# Designing a nanobody against GMP synthase

The target is the type-1 glutamine amidotransferase domain of GMP synthase (glutamine-hydrolyzing) from Clostridium botulinum.

Target sequence: LVLVVDFGGQYNQLIARRVRENRVYCEIVPYTTSIEDIKEKAPKGIIFTGGPNSVYGENAPRVQKELFDLGIPVLGICYGDQLMAHSLEGEVTSPEKREYGKTDVNLDNSSLLFKDMKEKDQCWMSHTDYISKVPKGFKIIATTDECPCAAMENAEKKLYGVQFHPEVEHTLFGKKMLKNFLFNVCNLKGD

Starting nanobody (VHH), numbered sequentially rather than by an antibody scheme: QVQLVETGGGLVQPGGSLRLSCTASGYGVVLPYMNWVRQAPGKGLEWLSGISYKGKKIYYVDSVKGRFTISRDNAKNTLYLQMNSLQPDDTAVYFCARSAGPTRDPSKFDYWGQGTQVTVSS

Co-folded model of the target and the binder:
Amino acid sequence: LVLVVDFGGQYNQLIARRVRENRVYCEIVPYTTSIEDIKEKAPKGIIFTGGPNSVYGENAPRVQKELFDLGIPVLGICYGDQLMAHSLEGEVTSPEKREYGKTDVNLDNSSLLFKDMKEKDQCWMSHTDYISKVPKGFKIIATTDECPCAAMENAEKKLYGVQFHPEVEHTLFGKKMLKNFLFNVCNLKGD
Amino acid sequence: QVQLVETGGGLVQPGGSLRLSCTASGYGVVLPYMNWVRQAPGKGLEWLSGISYKGKKIYYVDSVKGRFTISRDNAKNTLYLQMNSLQPDDTAVYFCARSAGPTRDPSKFDYWGQGTQVTVSS
């Protein structure tokens, strides 16, 4: 079981479809799902989806930061990446204008998330906020010309964040990256 | 906290050169765009130059094009400004500042150094 957490974005169903294409059972759950309910479901991985909000908004979706200490692998996508950084005492900053569309990216393929992938590829960026300070225990594993923290990891806690959208066709490596998360980080087998 | 510290200022004769450095420190610091700004005595802030993270986008104000060169070394978290053909009206306090994007408006910069004095005098 992989939980796909809905933060109000438009890509939740596409992310769930990408997970199911790897023969992995998943459920979409609201961001308000309690830690107790998450523990009861006993997921092998959690995916935080994108959303339209800024993490600093008055009514921005939040999660309890204790979620990140459960030992359950987490992949944060776009808003989910930013929420992870914000919740763990990193910093998120709103630019005036940022990368939008197809963008060159450098990947650190020593990371499990990017295992067996090229160091240079292209991704799709569509965000207004960026991680301006990486949380303690994290390192940067992908960069673009305008987004130095295009991806980050805390390998010890199995926490990963990406600013780009791996679920869309324009992120050419996206299917491989998602497969790496599911099979190499979550230790799923596609049964 | 992100901390930016400029070095390399000093006194130079007209026509001379200086190289300014700006080193960023702080765990997890991220430097998308970096900028040089100066403030001459009795004047406001003047944006001079900006550079994207990988240096693919570089901008200058017209008054310094051809004389000043911005660069950065991301392994050292250091921004540089090579200043050639310096003239007395280049005398100012020089600041580095971080921005999220390619803006020339200093009010949009979120972290600033304390500045380094450059004086061009015969």

Every structure and binding effect described here comes from computation, not measurement.

## Trial 1

What does K54L, in the nanobody's CDR2 loop, do to the starting design?

Prediction: The substitution is expected to strengthen binding. The lysine hydrogen-bonds to target N106 and T143. Leucine gives up those bonds but still lies against target T143, T144 and D145 and keeps the backbone hydrogen bond to D145. Elsewhere, binder K108 settles against target E96. A nonpolar side chain may cover this patch without the cost of stripping water from a charge. This design becomes the reference, the best so far, on which the next trial builds.

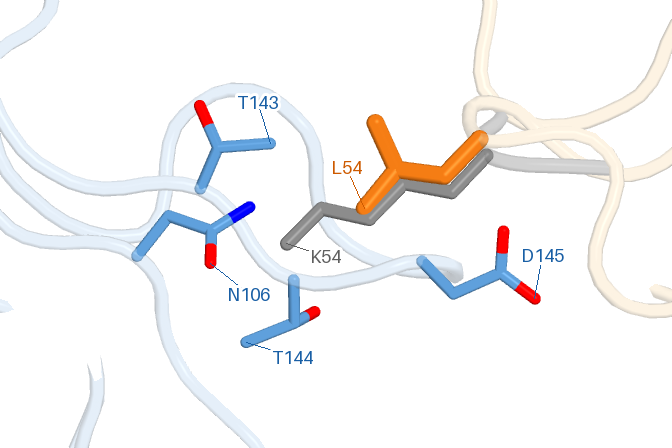
K54L is shown with the old side chain in gray, the new one in orange, and target N106, T143, T144 and D145 in blue. Each close-up shows one of several predicted models, with close polar atoms joined by dashes; the discussion ignores those that don't recur across predictions.

## Trial 2

How does L31W, a larger side chain in CDR1, compare with the reference?

Prediction: Tryptophan is predicted to strengthen binding. Both side chains only graze target P148, so direct contact does not explain the gain. Binder V29 now rests against target K133, while binder K108 loses its close fit with target E96. The ring might act indirectly by shaping CDR1. L31W joins the reference.

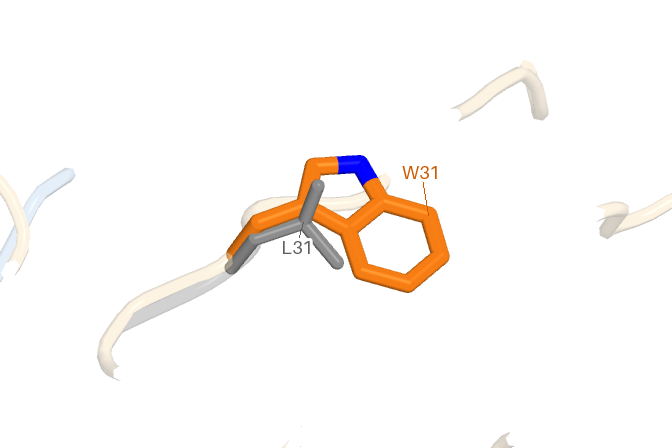
L31W is shown in close-up, with no target residue near enough to draw.

## Trial 3

What happens when Y27R+Y33R replaces two CDR1 tyrosines with arginine?

Prediction: Together they strengthen computed binding. At position 27, arginine stays against target K136 but loses a hydrogen bond to the backbone of target G137 and approaches the like charge of target K133. At position 33, tyrosine's hydrogen bond and packing with target E146 disappear, and arginine finds no stable partner in this model. Binder K56 also loses a backbone hydrogen bond to target D145.

These contacts do not account for the gain, and neither substitution can be credited alone. Both are carried forward.

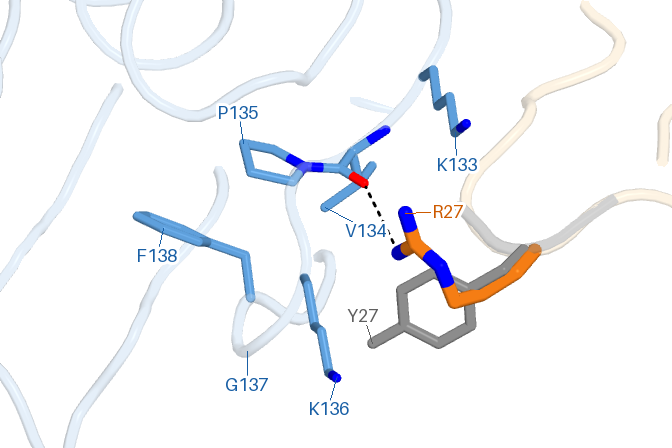
Y27R is shown beside the target stretch from K133 to F138.

## Trial 4

Does P102N in CDR3 make a difference?

Prediction: Binding is expected to stay about the same. Proline leans on target K97, which asparagine hardly reaches. Binder K57 gains a salt bridge to target E99, and binder R27 loses both its contact with target K136 and its closeness to target K133. These shifts may cancel or simply matter little. The reference keeps P102.

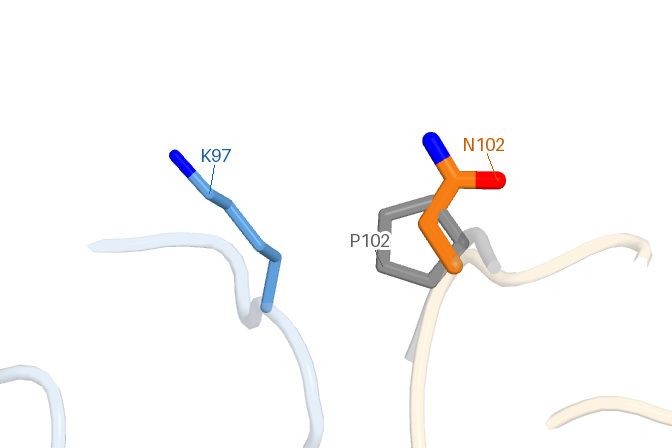
P102N is shown with target K97.

## Trial 5

What follows from A100F, which puts an aromatic ring in CDR3?

Prediction: Modelled binding strengthens. Alanine touches target P95 and Y130, and phenylalanine keeps these contacts while extending to target T93 and S132. Elsewhere, binder L54 makes contact with target T143 and binder P32 loses contact with target Y130. The ring probably covers surface that alanine's methyl group cannot reach. A100F enters the reference.

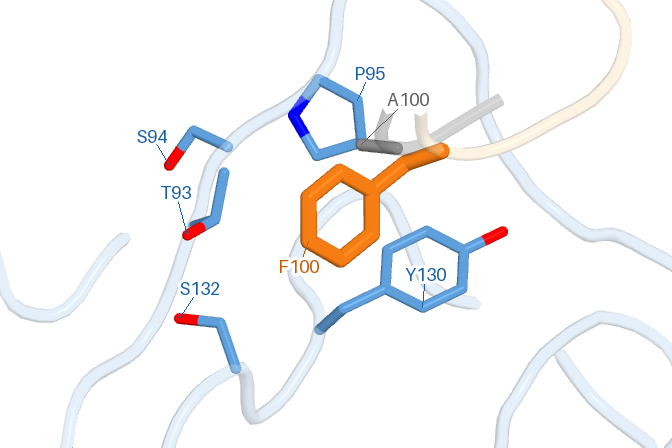
A100F is shown among target T93, S94, P95, Y130 and S132.

## Trial 6

How does the design respond to G28S+K57L, in CDR1 and CDR2?

Prediction: The pair is predicted to weaken binding. Serine preserves glycine's backbone hydrogen bond with target V134 and adds packing there. Leucine cannot reproduce lysine's salt bridge to target E146 and only skims that residue and D145. Binder L54 also slips off target T143. Losing a positive charge beside this acidic loop is a plausible cause, though serine may contribute. Neither substitution is kept.

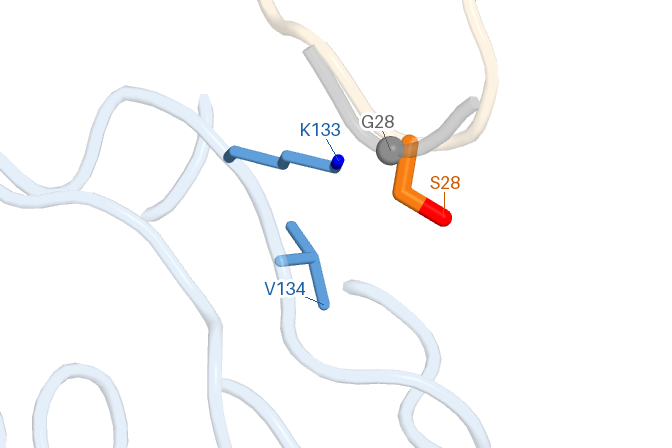
G28S is shown next to target K133 and V134.

## Trial 7

What is the effect of V30F in CDR1?

Prediction: Expect it to weaken binding sharply. Valine sits against target S132 and P148, with a backbone hydrogen bond to S132. Phenylalanine retains all this and also reaches target I131, K133, V134, I140 and C149, while binder L54 loses contact with target T143. The rigid ring may crowd this largely nonpolar site and shift the binder, so more contact need not mean a better fit. The reference keeps V30.

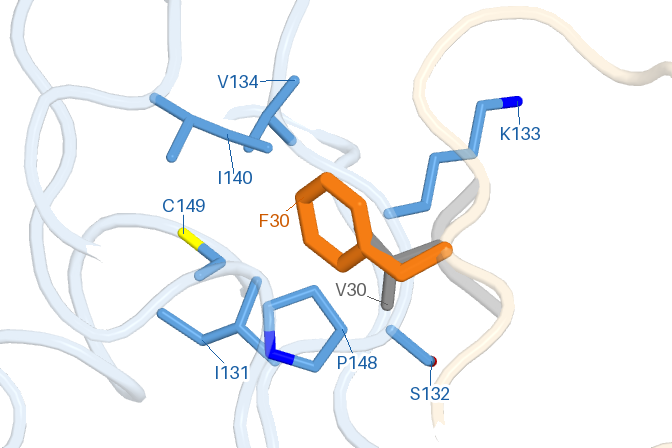
V30F is shown with target I131 through V134, I140, P148 and C149.

## Trial 8

What does R33I+L54M do across CDR1 and CDR2?

Prediction: Computed binding weakens greatly. In the current reference, binder R33 does form a salt bridge with target E146, whereas isoleucine has no lasting target contact. Methionine keeps leucine's contacts and extends to target N106, but neighbouring binder G55 loses its backbone hydrogen bond to target D145. A looser hold on the acidic loop is the likely reason, although the two effects cannot be separated. The reference is unchanged.

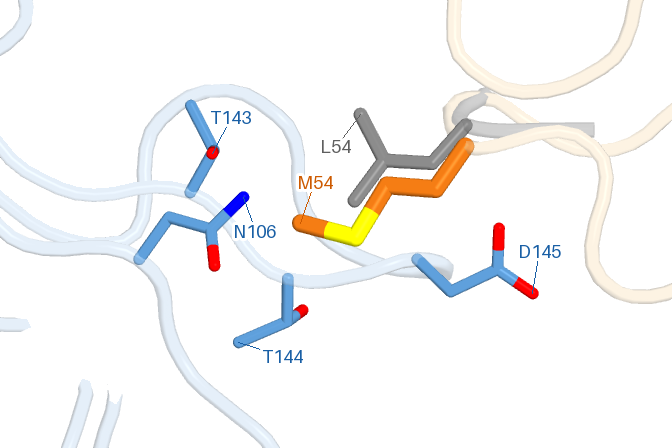
L54M is shown against target N106, T143, T144 and D145.

## Trial 9

How does V30L, a longer aliphatic side chain in CDR1, fare?

Prediction: Little change in binding is expected. Leucine keeps valine's contacts with target S132 and P148, including the backbone hydrogen bond, and adds target I131, V134 and C149. Taken with V30F, this suggests room for modest, flexible growth but not for an aromatic ring. With no clear gain, valine stays.

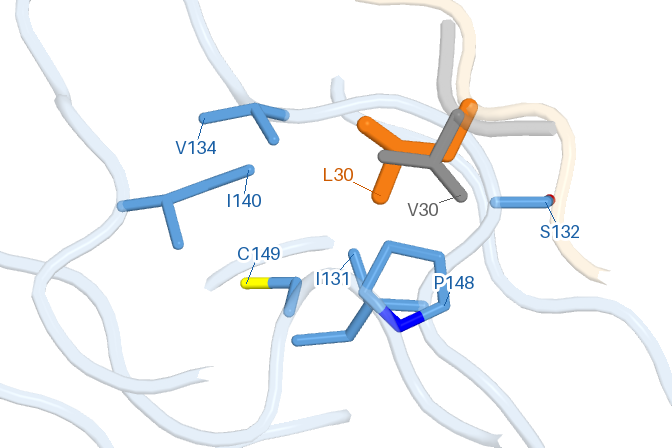
V30L is shown among target I131, S132, V134, I140, P148 and C149.

## Trial 10

What comes of G55S+R98L, in CDR2 and CDR3?

Prediction: This combination is predicted to weaken binding substantially. Serine loses glycine's backbone hydrogen bond to target D145. Arginine brushes target T93 and S132, while leucine makes no consistent contact. Target Y130 gains packing from binder P32 and a hydrogen bond from the backbone of binder F100, but these do not compensate.

Glycine may allow a turn that serine resists, and arginine may support CDR3 or offer useful charge. Either loss could be responsible, and both substitutions are dropped.

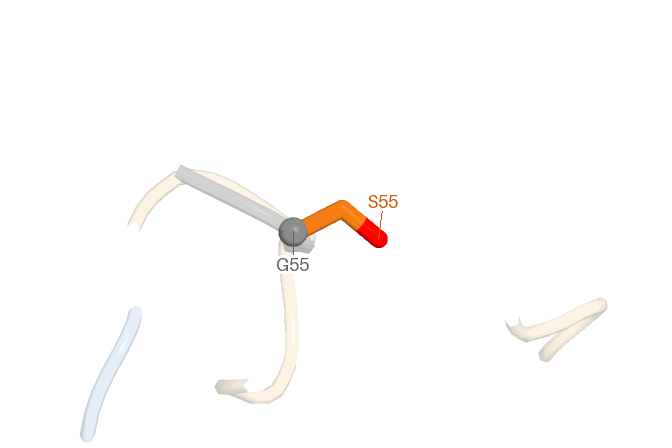
G55S is shown alone, as no target residue lies close enough to draw.

## Trial 11

What happens when S52R adds a positive charge to CDR2?

Prediction: Binding is expected to weaken. Serine hydrogen-bonds to target D145, whereas arginine lies along that residue and forms a salt bridge with target E146. Binder K56 and K57 gain backbone hydrogen bonds to target D145, but K57 loses its own bridge to E146. The arginine appears to displace an existing charge partner while sacrificing serine's hydrogen bond. The reference retains S52.

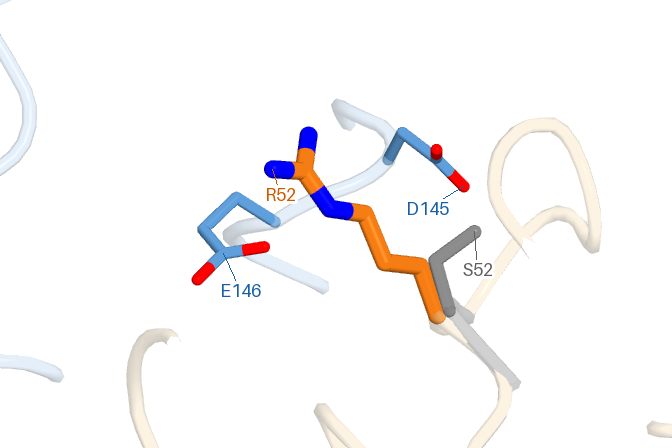
S52R is shown with target D145 and E146.

## Trial 12

Does Y53F, which removes a hydroxyl group from CDR2, alter binding?

Prediction: Modelled binding is essentially unchanged. Either ring rests on target T143 and P148, and the backbone hydrogen bond with target D145 persists. The ring and main chain seem to do the work, with little help from the hydroxyl. Y53 stays in the reference.

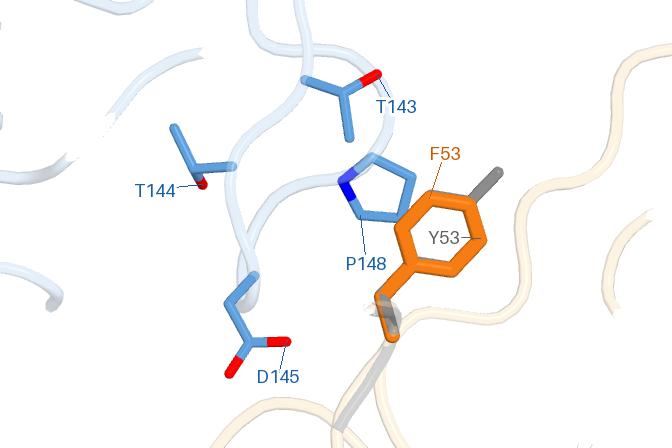
Y53F is shown beside target T143, T144, D145 and P148.

## Trial 13

How do the two CDR1 glutamines of G28Q+R33Q affect the design?

Prediction: They weaken predicted binding by a wide margin. Binder Q28 keeps the backbone hydrogen bond with target V134, fits against that residue, and adds hydrogen bonds to the backbone of target P135 and F138. Binder Q33 loses arginine's salt bridge to target E146. As in trial 8, a large drop accompanies the loss of that bridge, although replacing the flexible G28 could also carry a cost. Neither substitution is adopted.

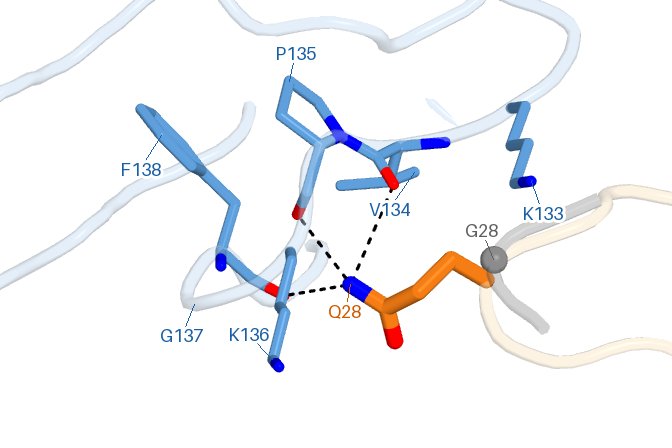
G28Q is shown along target residues K133 to F138.

## Trial 14

What results when R33K+R98H replaces arginines in CDR1 and CDR3?

Prediction: Binding is computed to weaken markedly. Lysine keeps the positive charge but does not hold the salt bridge to target E146. Histidine loses arginine's faint contact with target T93 and S132, while binder R27 gains a hydrogen bond to the backbone of target V134.

Position 33 may need arginine's reach and broad charged tip. However, the other pair that replaces binder R98 also fares much worse, so the cause remains open. Both arginines stay.

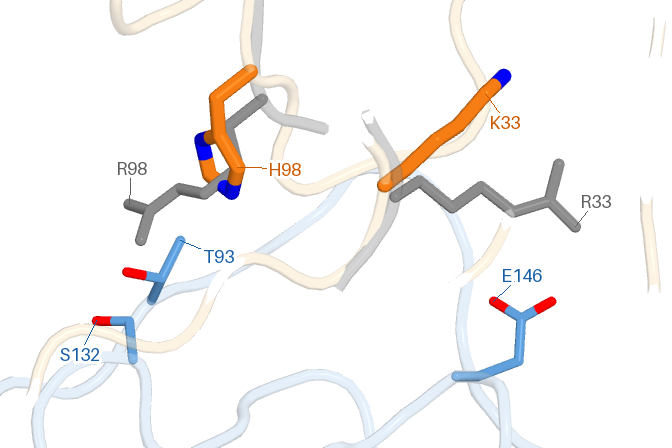
R33K+R98H is shown with target T93, S132 and E146.

## Trial 15

What does the extra carbon of V29I do in CDR1?

Prediction: It leaves expected binding about level. Valine and isoleucine both lie against target K133, and the larger side chain finds no new partner. Valine seems sufficient for this contact and remains in the reference.

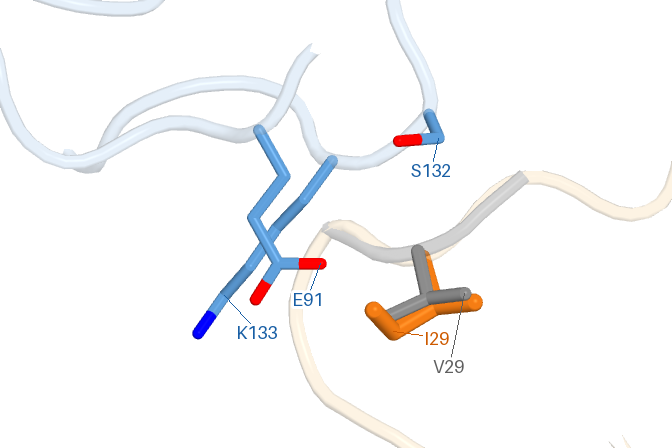
V29I is shown near target E91, S132 and K133.

## Trial 16

How does W31I+Y53F, in CDR1 and CDR2, compare with the reference?

Prediction: The pair is expected to weaken binding severely. Y53F again preserves its contacts, and its neutral result in trial 12 points to W31I as the likely cause. Isoleucine, like tryptophan, scarcely meets target P148, but binder V29 loses the contact with target K133 that appears with L31W. This supports the inference that tryptophan helps position CDR1. The reference stands.

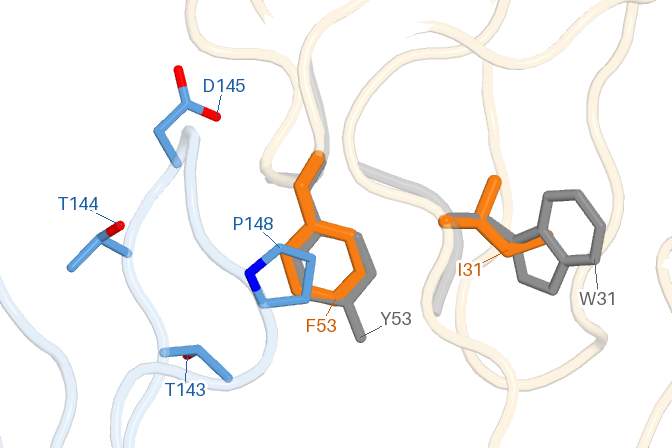
W31I+Y53F is shown with target T143, T144, D145 and P148.

## The final design

The best design carries Y27R+L31W+Y33R+K54L+A100F. It is predicted to bind far more strongly than the starting nanobody, and its interface is modelled with confidence.

Final sequence: QVQLVETGGGLVQPGGSLRLSCTASGRGVVWPRMNWVRQAPGKGLEWLSGISYLGKKIYYVDSVKGRFTISRDNAKNTLYLQMNSLQPDDTAVYFCARSFGPTRDPSKFDYWGQGTQVTVSS

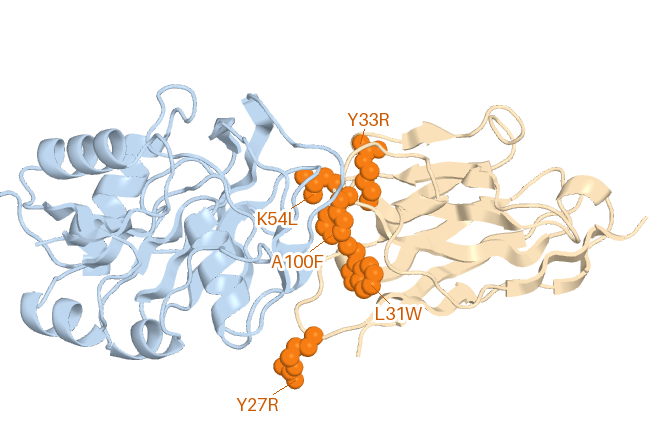
The whole final complex is shown with the target in pale blue, the binder in pale orange, and side chains that differ from the start as orange spheres.

## What this target wants from a binder

At the target's acidic D145 and E146, the predictions favor precisely placed polar partners. Binder R33 and K57 form salt bridges to E146, while the small S52 and the backbone of binder residues 53 to 55 hydrogen-bond to D145. In CDR3, K108 pairs with target E96.

Around these, the predictions favor nonpolar side chains of suitable size: an aromatic ring at binder position 53, leucine at 54 over target T143 to D145, and phenylalanine at 100 against target P95 and Y130. In CDR1, G28 and V30 bond to the backbone of target V134 and S132, respectively. Valine or isoleucine suits position 29, valine or leucine suits 30, and tryptophan is preferred at 31 despite making little direct contact.

The predictions argue against phenylalanine at binder position 30, arginine at 52 and a smaller aliphatic residue at 31. Replacing binder G28, R33, G55, K57 or R98 also looks risky, though that evidence comes only from paired substitutions.